Editing a minibinder against a Planctomycetaceae polyketide cyclase / dehydrase

The surface this binder covers has two parts: a helical stretch rich in hydrophobic side chains, with a lysine at its edge, and a neighboring patch of strand and loop that mixes glutamines with nonpolar residues. It belongs to a Planctomycetaceae protein of the polyketide cyclase / dehydrase and lipid transport family. All structures and outcomes here are model predictions rather than laboratory measurements.

Target sequence: MPLFEDELVVNCPIDRVFDFLLRPANVVRISDPSMGLRFLNAPEIVELGSRLTFQMMGMGQVQECEHHIVSITPPQLIVEEQTKGIMRKWRHEHIFECQGDGTTRVIDRIEFEPPGGIVGFIVTEKKILGALEDGFFHRHQQLKRILEAECRS

Starting binder, 73 residues: DDSDEATERYLRYYNDPELQEMIAELDKAAAEFLRDLEESGELSEEERKEALEEYIIENFLDLFREFERRKNQ

Predicted complex (target, then binder):
């Protein structure tokens, strides 16, 4: 099962990091502008059972996706799964771990399966992992920058 | 590269029912191609995988050229 995982430590308390990422507007703020992330339908604050529809640039083309929030355990876990999109499977865990000194470890873990059949030979695991690495590199830099600035005040 | 070009074209049109029919036909052809390679016994498993990948990518590009030609008629 293909798995992507990346993490960072943010100098911000876990409750504030968690609350920040519950808001789709904040997810847009930390996303690479070149991805063009735009929510077509999303609540101000996600909760268990929320459905999110959005557009984003992926692998050179605008794609429309729908994700379903299938689990939330405050302040430690948010899980979303793709219900509309090109992947046969897409499960994204947002994991938050308190470090005991006012900092938070944020882990993004994504289990996915590429499109099936011969399409999987062009939209490959390698291409998907590369896009994820690039996307989360930028996302994590922005998350750290924004949250640490807000937490210092 | 040819794989990246095929990916971009697939993502542009994947909701079109005619494209999906053409992909289904290519999927069948790819299965026959692989079966013929396996029956010949001339290639290792890795060589067959590489040949299949090349076959699929080239035929996807041809498929998109034909699909786009039909859409521009």
């Amino acid at each position: 099962m293909p798995l992507f995982e990346d993490e960072l430590v943010v100098n911000c308390p876990i409750d504030r990091v968690f609350d920040f990422l519950l808001r789709p507007a904040n997810v847009v703020r930390i996303s690479d502008p070149s991805m063009g992330l735009r929510f077509l339908n999303a609540p101000e604050i996600v909760e268990l059972g929320s459905r999110l529809t959005f557009q984003m640039m992926g692998m050179g083309q605008v794609q429309e996706c729908e994700h379903h929030i299938v689990s939330i355990t405050p302040p430690q876990l948010i899980v979303e799964e793709q219900t509309k999109g090109i992947m046969r499977k897409w499960r994204h865990e947002h994991i938050f771990e308190c470090q005991g000194d006012g900092t938070t470890r944020v882990i993004d873990r994504i289990e996915f399966e590429p499109p099936g059949g011969i399409v999987g030979f062009i939209v490959t695991e390698k291409k998907i992992l590369g896009a994820l690495e690039d996307g989360f590199f930028h996302r994590h830099q922005q998350l750290k920058r924004i949250l640490e600035a807000e937490c210092r005040s | 590269d040819d794989s990246d070009e095929a990916t971009e074209r697939y993502l542009r049109y994947y909701n079109d029912p005619e494209l999906q029919e053409m992909i289904a036909e290519l999927d069948k052809a790819a299965a026959e191609f692989l079966r013929d390679l396996e029956e010949s016994g001339e290639l290792s498993e890795e060589e067959r995988k590489e040949a299949l990948e090349e076959y699929i990518i080239e035929n996807f590009l041809d498929l998109f050229r034909e699909f786009e030609r039909r859409k521009n008629q």

At the start, the binder's first helix runs past target K127, I122, V119 and M59 to Q61, Q63 and I86. Its second helix meets target I118 and V119, and its third lies against I118, V119, F121 and I122. Each candidate edits the best design so far and is compared with it. Edited residues always belong to the binder.

1. For A6->E with L52->R, the model expects binding to fall sharply. A6, in the first helix, rests against target I122, and L52, in the third, against target F121. After the edits, the binder cannot be placed reliably. Both put a charge where a nonpolar side chain met a hydrophobic partner, which is probably costly, though either could be responsible.

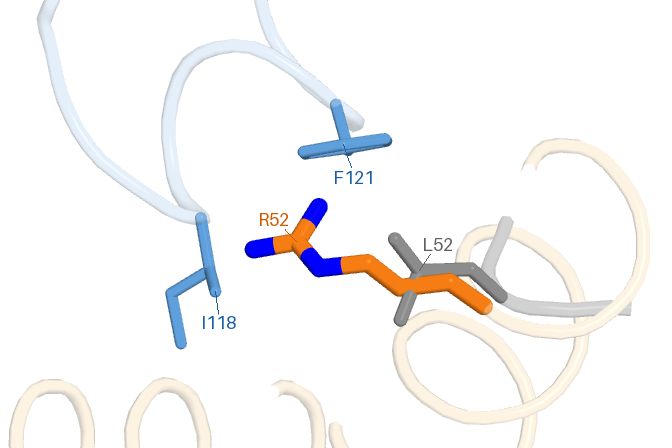
L52->R near target I118 and F121, laid onto the earlier design's pose, with the old side chain gray, the new one orange and target residues blue. Throughout, dashed lines are the polar contacts of just the one model drawn; a bond that most other predictions lack is treated as absent in the text.

2. It would seem that L52->A with F60->Y leaves predicted affinity much lower. These third-helix residues cover the hydrophobic stretch, L52 at target F121 and F60 across I118, V119 and I122. No dependable pose remains. Alanine may be too short to reach F121, while tyrosine brings a hydroxyl to a surface with little to hydrogen-bond to.

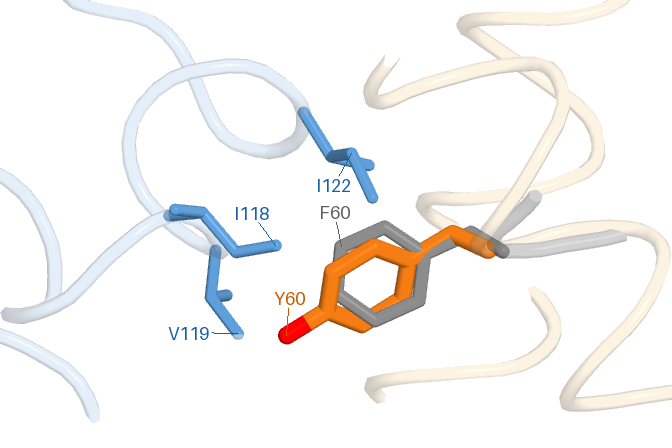
F60->Y beside target I118, V119 and I122.

3. When S3->E and E8->T are applied, predicted binding should persist about unchanged. In the first helix, S3 hydrogen-bonds to target K127 through both backbone and side chain, whereas E3 lies against that lysine and forms a salt bridge. E8 only grazes target M59 and Q61, and T8 settles against Q61. One polar attachment seems to substitute for another, and the starting design stays.

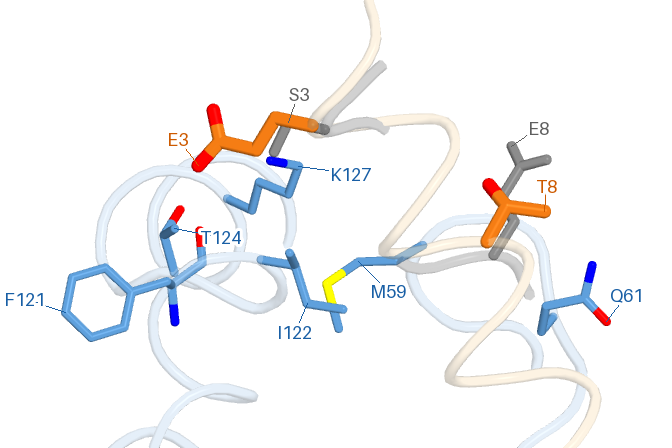
S3->E and E8->T with target M59, Q61, I122 and K127.

4. D4->E with Y10->Q presumably makes the binder far inferior to the best design so far, as modelled. In the first helix, D4 forms a salt bridge with target K127 and Y10 covers target V119 and I122. The edited binder has no convincing placement. Glutamate keeps the charge at a longer reach, so trading the aromatic ring for a polar amide looks the likelier cause, but the two are not separated.

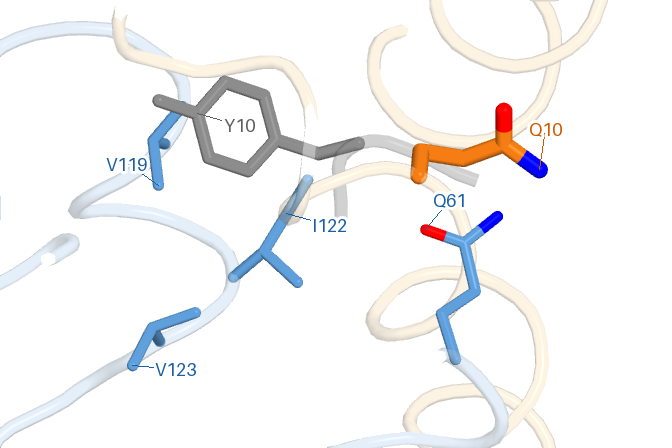
Y10->Q near target V119, I122 and V123.

5. Computationally, the binder carrying T7->A binds more favorably than the best design so far. T7, in the first helix, touches target M59 and hydrogen-bonds to K127 and the backbone of I122. A7 gives up both hydrogen bonds and sits against M59 and I122. A methyl group may fit better between these nonpolar residues, and alanine also favors a helix more than threonine does. The edit is carried forward.

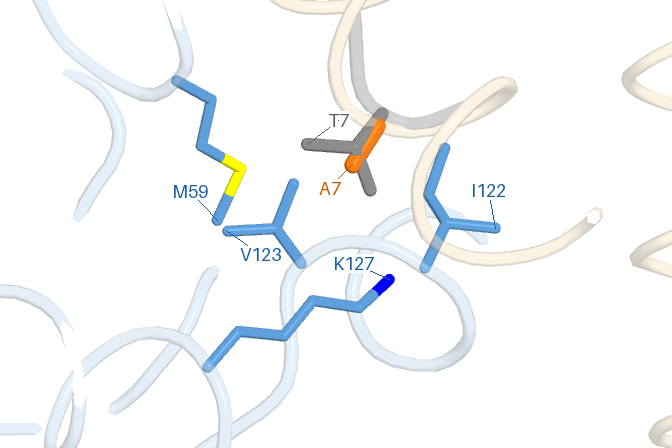
T7->A among target M59, I122, V123 and K127.

6. The prediction for D27->G places it far below the best design so far. D27, in the second helix, leans on target I118 and also hydrogen-bonded to its backbone in the starting design. With glycine, the model finds no trustworthy pose. Losing the side chain removes that contact, and glycine's flexibility may loosen the helix as well.

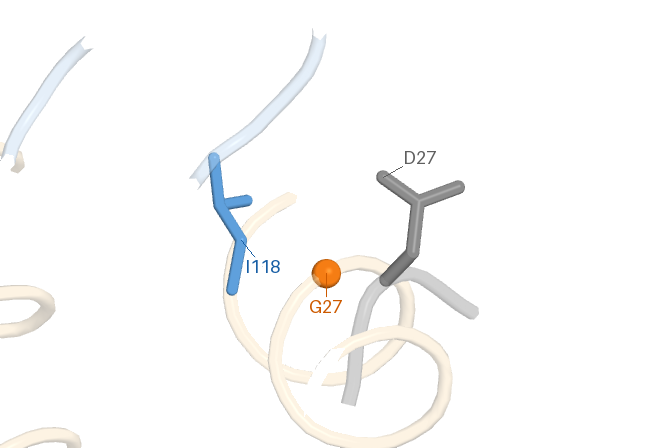
D27->G next to target I118.

7. For I23->L with F60->V, the model expects binding to hold about steady. I23, in the second helix, rests on target I118, while L23 only brushes I118 and V119. V60 keeps just a faint touch on target I122 where F60 spanned three residues. Meanwhile, binder E8 gains a hydrogen bond and close contact with target Q61, and binder L11 reaches target G58. These gains may offset the losses, and both replacements remain hydrophobic. Neither is kept.

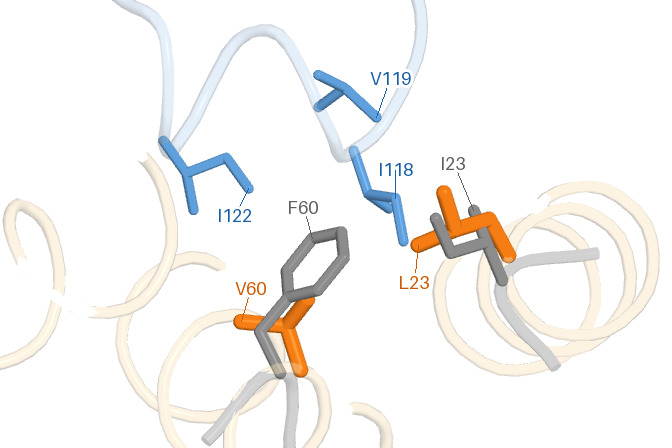
F60->V and I23->L facing target I118, V119 and I122.

8. It would seem that E8->Q with L11->K leaves predicted affinity far lower. In the first helix, E8 touches target M59, and L11 nestles among target M59, Q61, Q63 and I86. The model can no longer position the binder with confidence. Burying a lysine's charge in so enclosed a spot is the more plausible problem, especially as position 8 accepted threonine in candidate 3, but neither edit is tested alone.

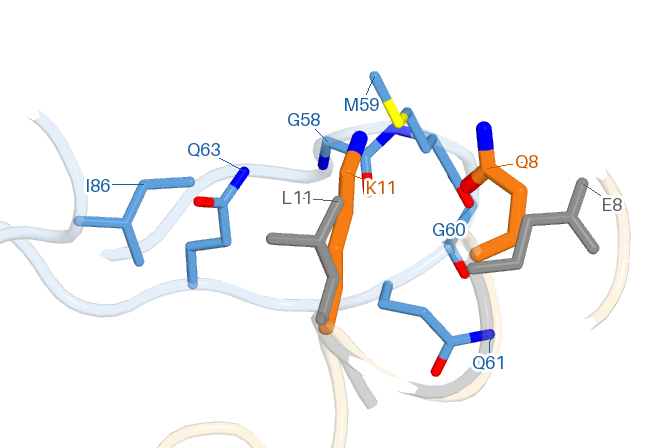
L11->K and E8->Q, laid onto the earlier design's pose, near target M59, Q61, Q63 and I86.

9. When I23->Q is applied, predicted binding should weaken greatly. The isoleucine's contact with target I118 gives way to an uncertain pose for the whole binder. Leucine was tolerated here in candidate 7 despite making little contact, so hydrophobic character seems to matter more than exact shape, perhaps for the binder's own fold as well as the interface.

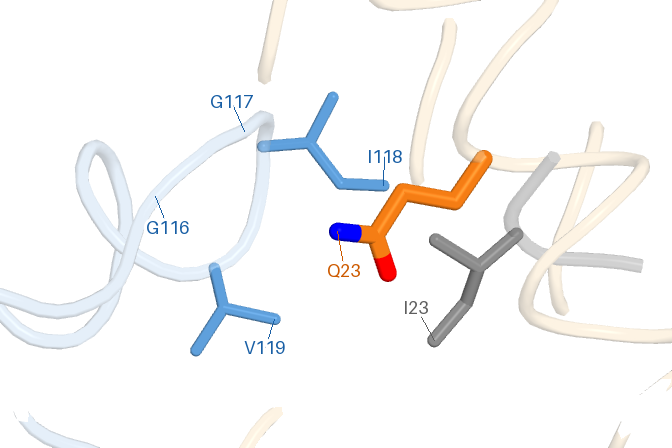
I23->Q near target G117, I118 and V119.

10. E53->Q with F60->Y presumably makes the binder inferior to the best design so far, according to the model. Q53, in the third helix, touches target F121 just as E53 does. Y60 retains target I122 but loses I118 and V119. Binder D27 gains a hydrogen bond to the backbone of target I118 and binder I56 reaches target I122, but binder Y10 leaves I122 and binder S3 loses its backbone hydrogen bond to target K127. The hydroxyl may displace the ring, although E53->Q could contribute.

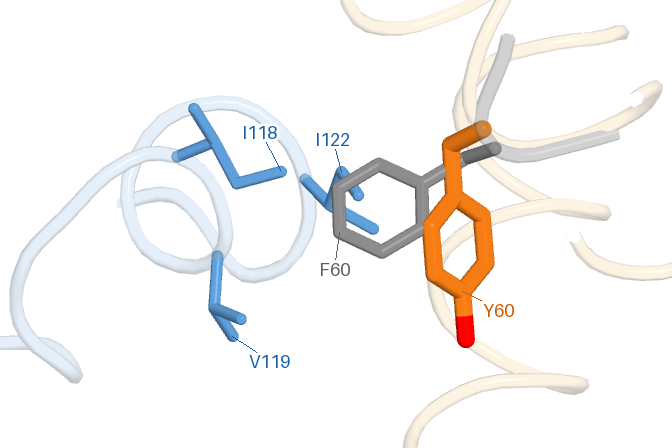
F60->Y against target I118, V119 and I122.

11. Computationally, the binder carrying E5->F and Y14->K binds far more favorably than the best design so far. Position 5, in the first helix, makes no lasting target contact with either side chain. In the following loop, Y14 touches target I86 and hydrogen-bonds to the backbone of E64, while K14 keeps only I86. Nearby, binder D4 gains target M59, binder E8 hydrogen-bonds to target Q61, and binder L11 exchanges target I86 for G58. The first helix may be seated better, but the contacts do not show which edit is responsible. Both are carried forward.

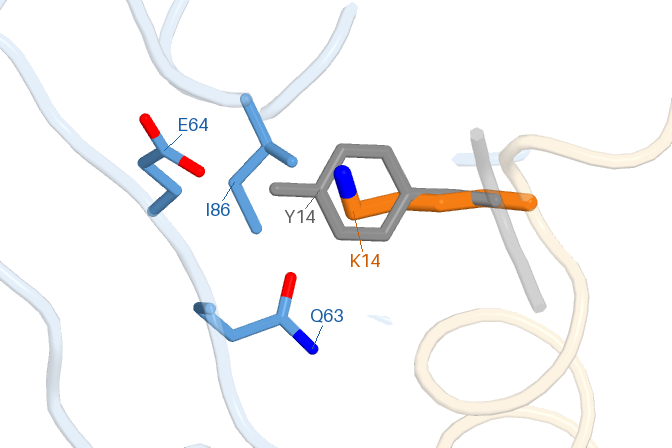
Y14->K near target Q63, E64 and I86.

12. The prediction for L11->W places it far below the best design so far. L11 now fits against target G58, M59, Q61 and Q63, and its backbone hydrogen-bonds to Q63. With tryptophan, no reliable complex emerges. The new side chain is hydrophobic too, so its bulk is the likely difficulty in this close-fitting site.

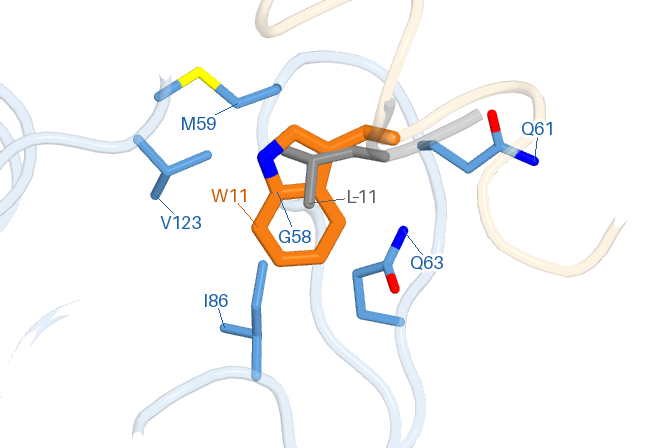
L11->W among target G58, M59, Q61, Q63 and I86.

13. For A7->Y with Y10->I, the model expects binding to fall steeply. A7 is tucked against target M59 and I122, and Y10 lies on target V119. The edited binder's position is unresolved. A large ring may not fit where alanine sat, and isoleucine may poorly replace the flat face of Y10. Either could be enough.

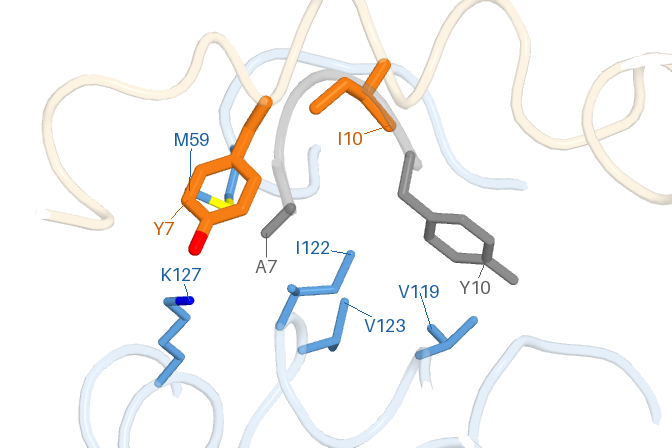
A7->Y and Y10->I, laid onto the earlier design's pose, near target M59, V119, I122 and K127.

14. It would seem that K14->Q with D27->K leaves predicted affinity much lower. K14 touches target I86 and D27 touches target I118, and without them the model settles on no credible pose. D27 lies near the start of a target helix, where exposed backbone amides generally suit a negative side chain better than a positive one. That would also fit the glycine result, though the effect of K14->Q is unknown.

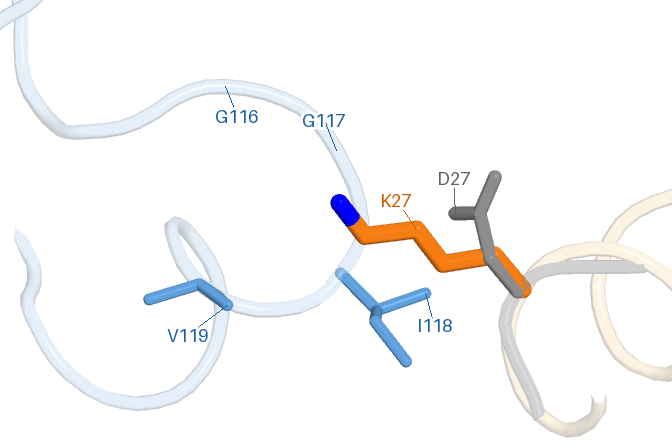
D27->K, laid onto the earlier design's pose, near target G117, I118 and V119.

15. When L11->V is applied, predicted binding should weaken substantially. V11 still meets target M59, Q61 and Q63, but loses G58 and the backbone hydrogen bond to Q63. Binder D4 also leaves target M59, and binder L52 leaves target F121. Valine is apparently too short to fill the site. Together with the tryptophan and lysine candidates, this suggests a need for leucine's particular size and nonpolar character.

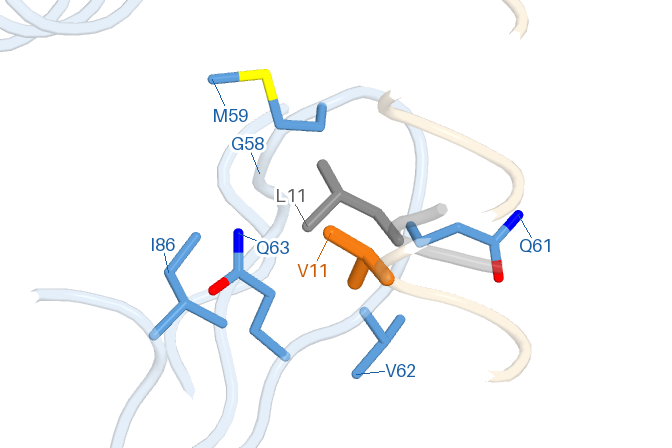
L11->V among target G58, M59, Q61 and Q63.

16. S3->N presumably makes the binder far inferior to the best design so far in the model. N3 keeps a hydrogen bond to target K127 and adds one to the backbone of F121, but the bond from the binder's backbone to K127 disappears. Binder D4 and A7 lose target M59, and binder L11 loses target G58. Since the larger glutamate was tolerated in candidate 3, size alone is an unlikely explanation. The new hydrogen bond may instead draw the helix out of position.

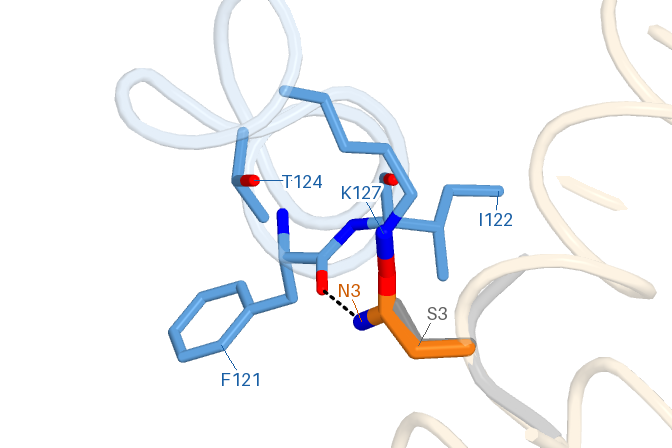
S3->N near target F121, I122 and K127.

17. Computationally, the binder carrying A7->T and K14->Y binds far less favorably than the best design so far. T7 trades alanine's nonpolar contacts with target M59 and I122 for hydrogen bonds to K127 and the backbone of I122, while Y14 touches target I86 as K14 does. Binder Y10, L11 and I23 gain target V123, I86 and V119 respectively. However, binder D4 loses target M59, and L11 loses G58 and its backbone bond to Q63. This candidate is the starting design plus F5, so F5 evidently cannot sustain the improvement alone.

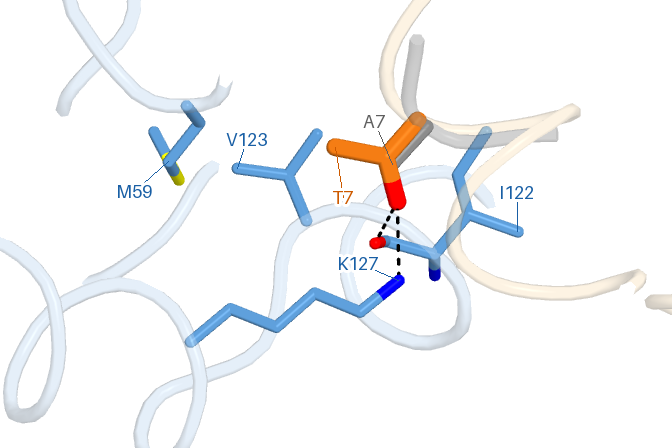
A7->T among target M59, I122, V123 and K127.

18. The prediction for A6->I with R12->P places it far below the best design so far. A6 touches target I122, and R12, late in the first helix, lies against target Q61. No well-defined pose survives. Proline lacks the backbone amide hydrogen a helix needs and may distort the turn holding L11, while isoleucine could crowd I122. Their separate effects are unknown.

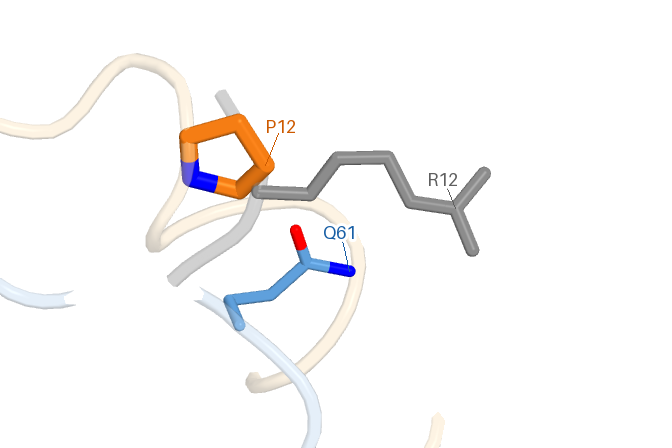
R12->P beside target Q61.

The best design overall is candidate 11, which carries E5->F, T7->A and Y14->K. It is predicted to bind far better than the start, with a confidently modelled interface.

Final binder: DDSDFAAERYLRYKNDPELQEMIAELDKAAAEFLRDLEESGELSEEERKEALEEYIIENFLDLFREFERRKNQ

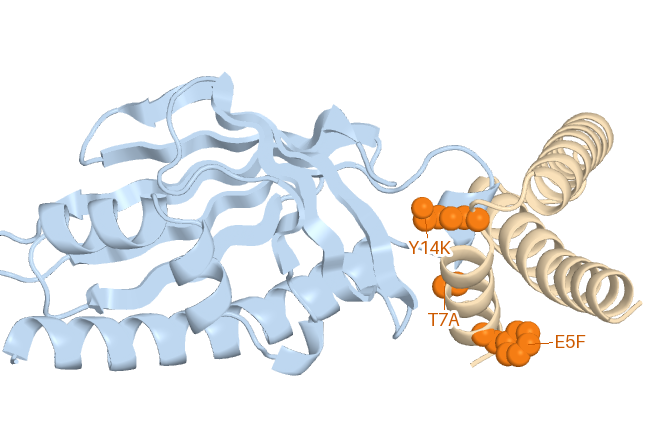
The whole final complex, with the target pale blue, the binder pale orange and side chains that differ from the start as orange spheres.

Against this target, the predictions favor a closely seated first helix. They prefer alanine at binder position 7, against target M59 and I122, and leucine at 11, against target G58, M59, Q61 and Q63. Binder S3 and D4 supply polar partners for target K127, and E8 supplies one for Q61. Lysine at 14, beside target I86, is favored together with F5, though their individual shares are unresolved.

Over target I118, V119, F121 and I122, the predictions favor mostly nonpolar cover from binder A6, Y10, I23, L26, L52, I56 and F60, with D27 retained beside I118. L26 and I56 are never edited, so their role rests on contacts alone.

The edits most clearly disfavored are a polar side chain at 23, glycine at 27, asparagine at 3, and tryptophan or valine at 11. Paired edits also caution against new charges on hydrophobic contacts, bulk at 6 or 7, losing the ring at 10, tyrosine at 60 and proline in the first helix. Extra hydrogen bonds appear to be worth little here when they come at the cost of a close nonpolar fit.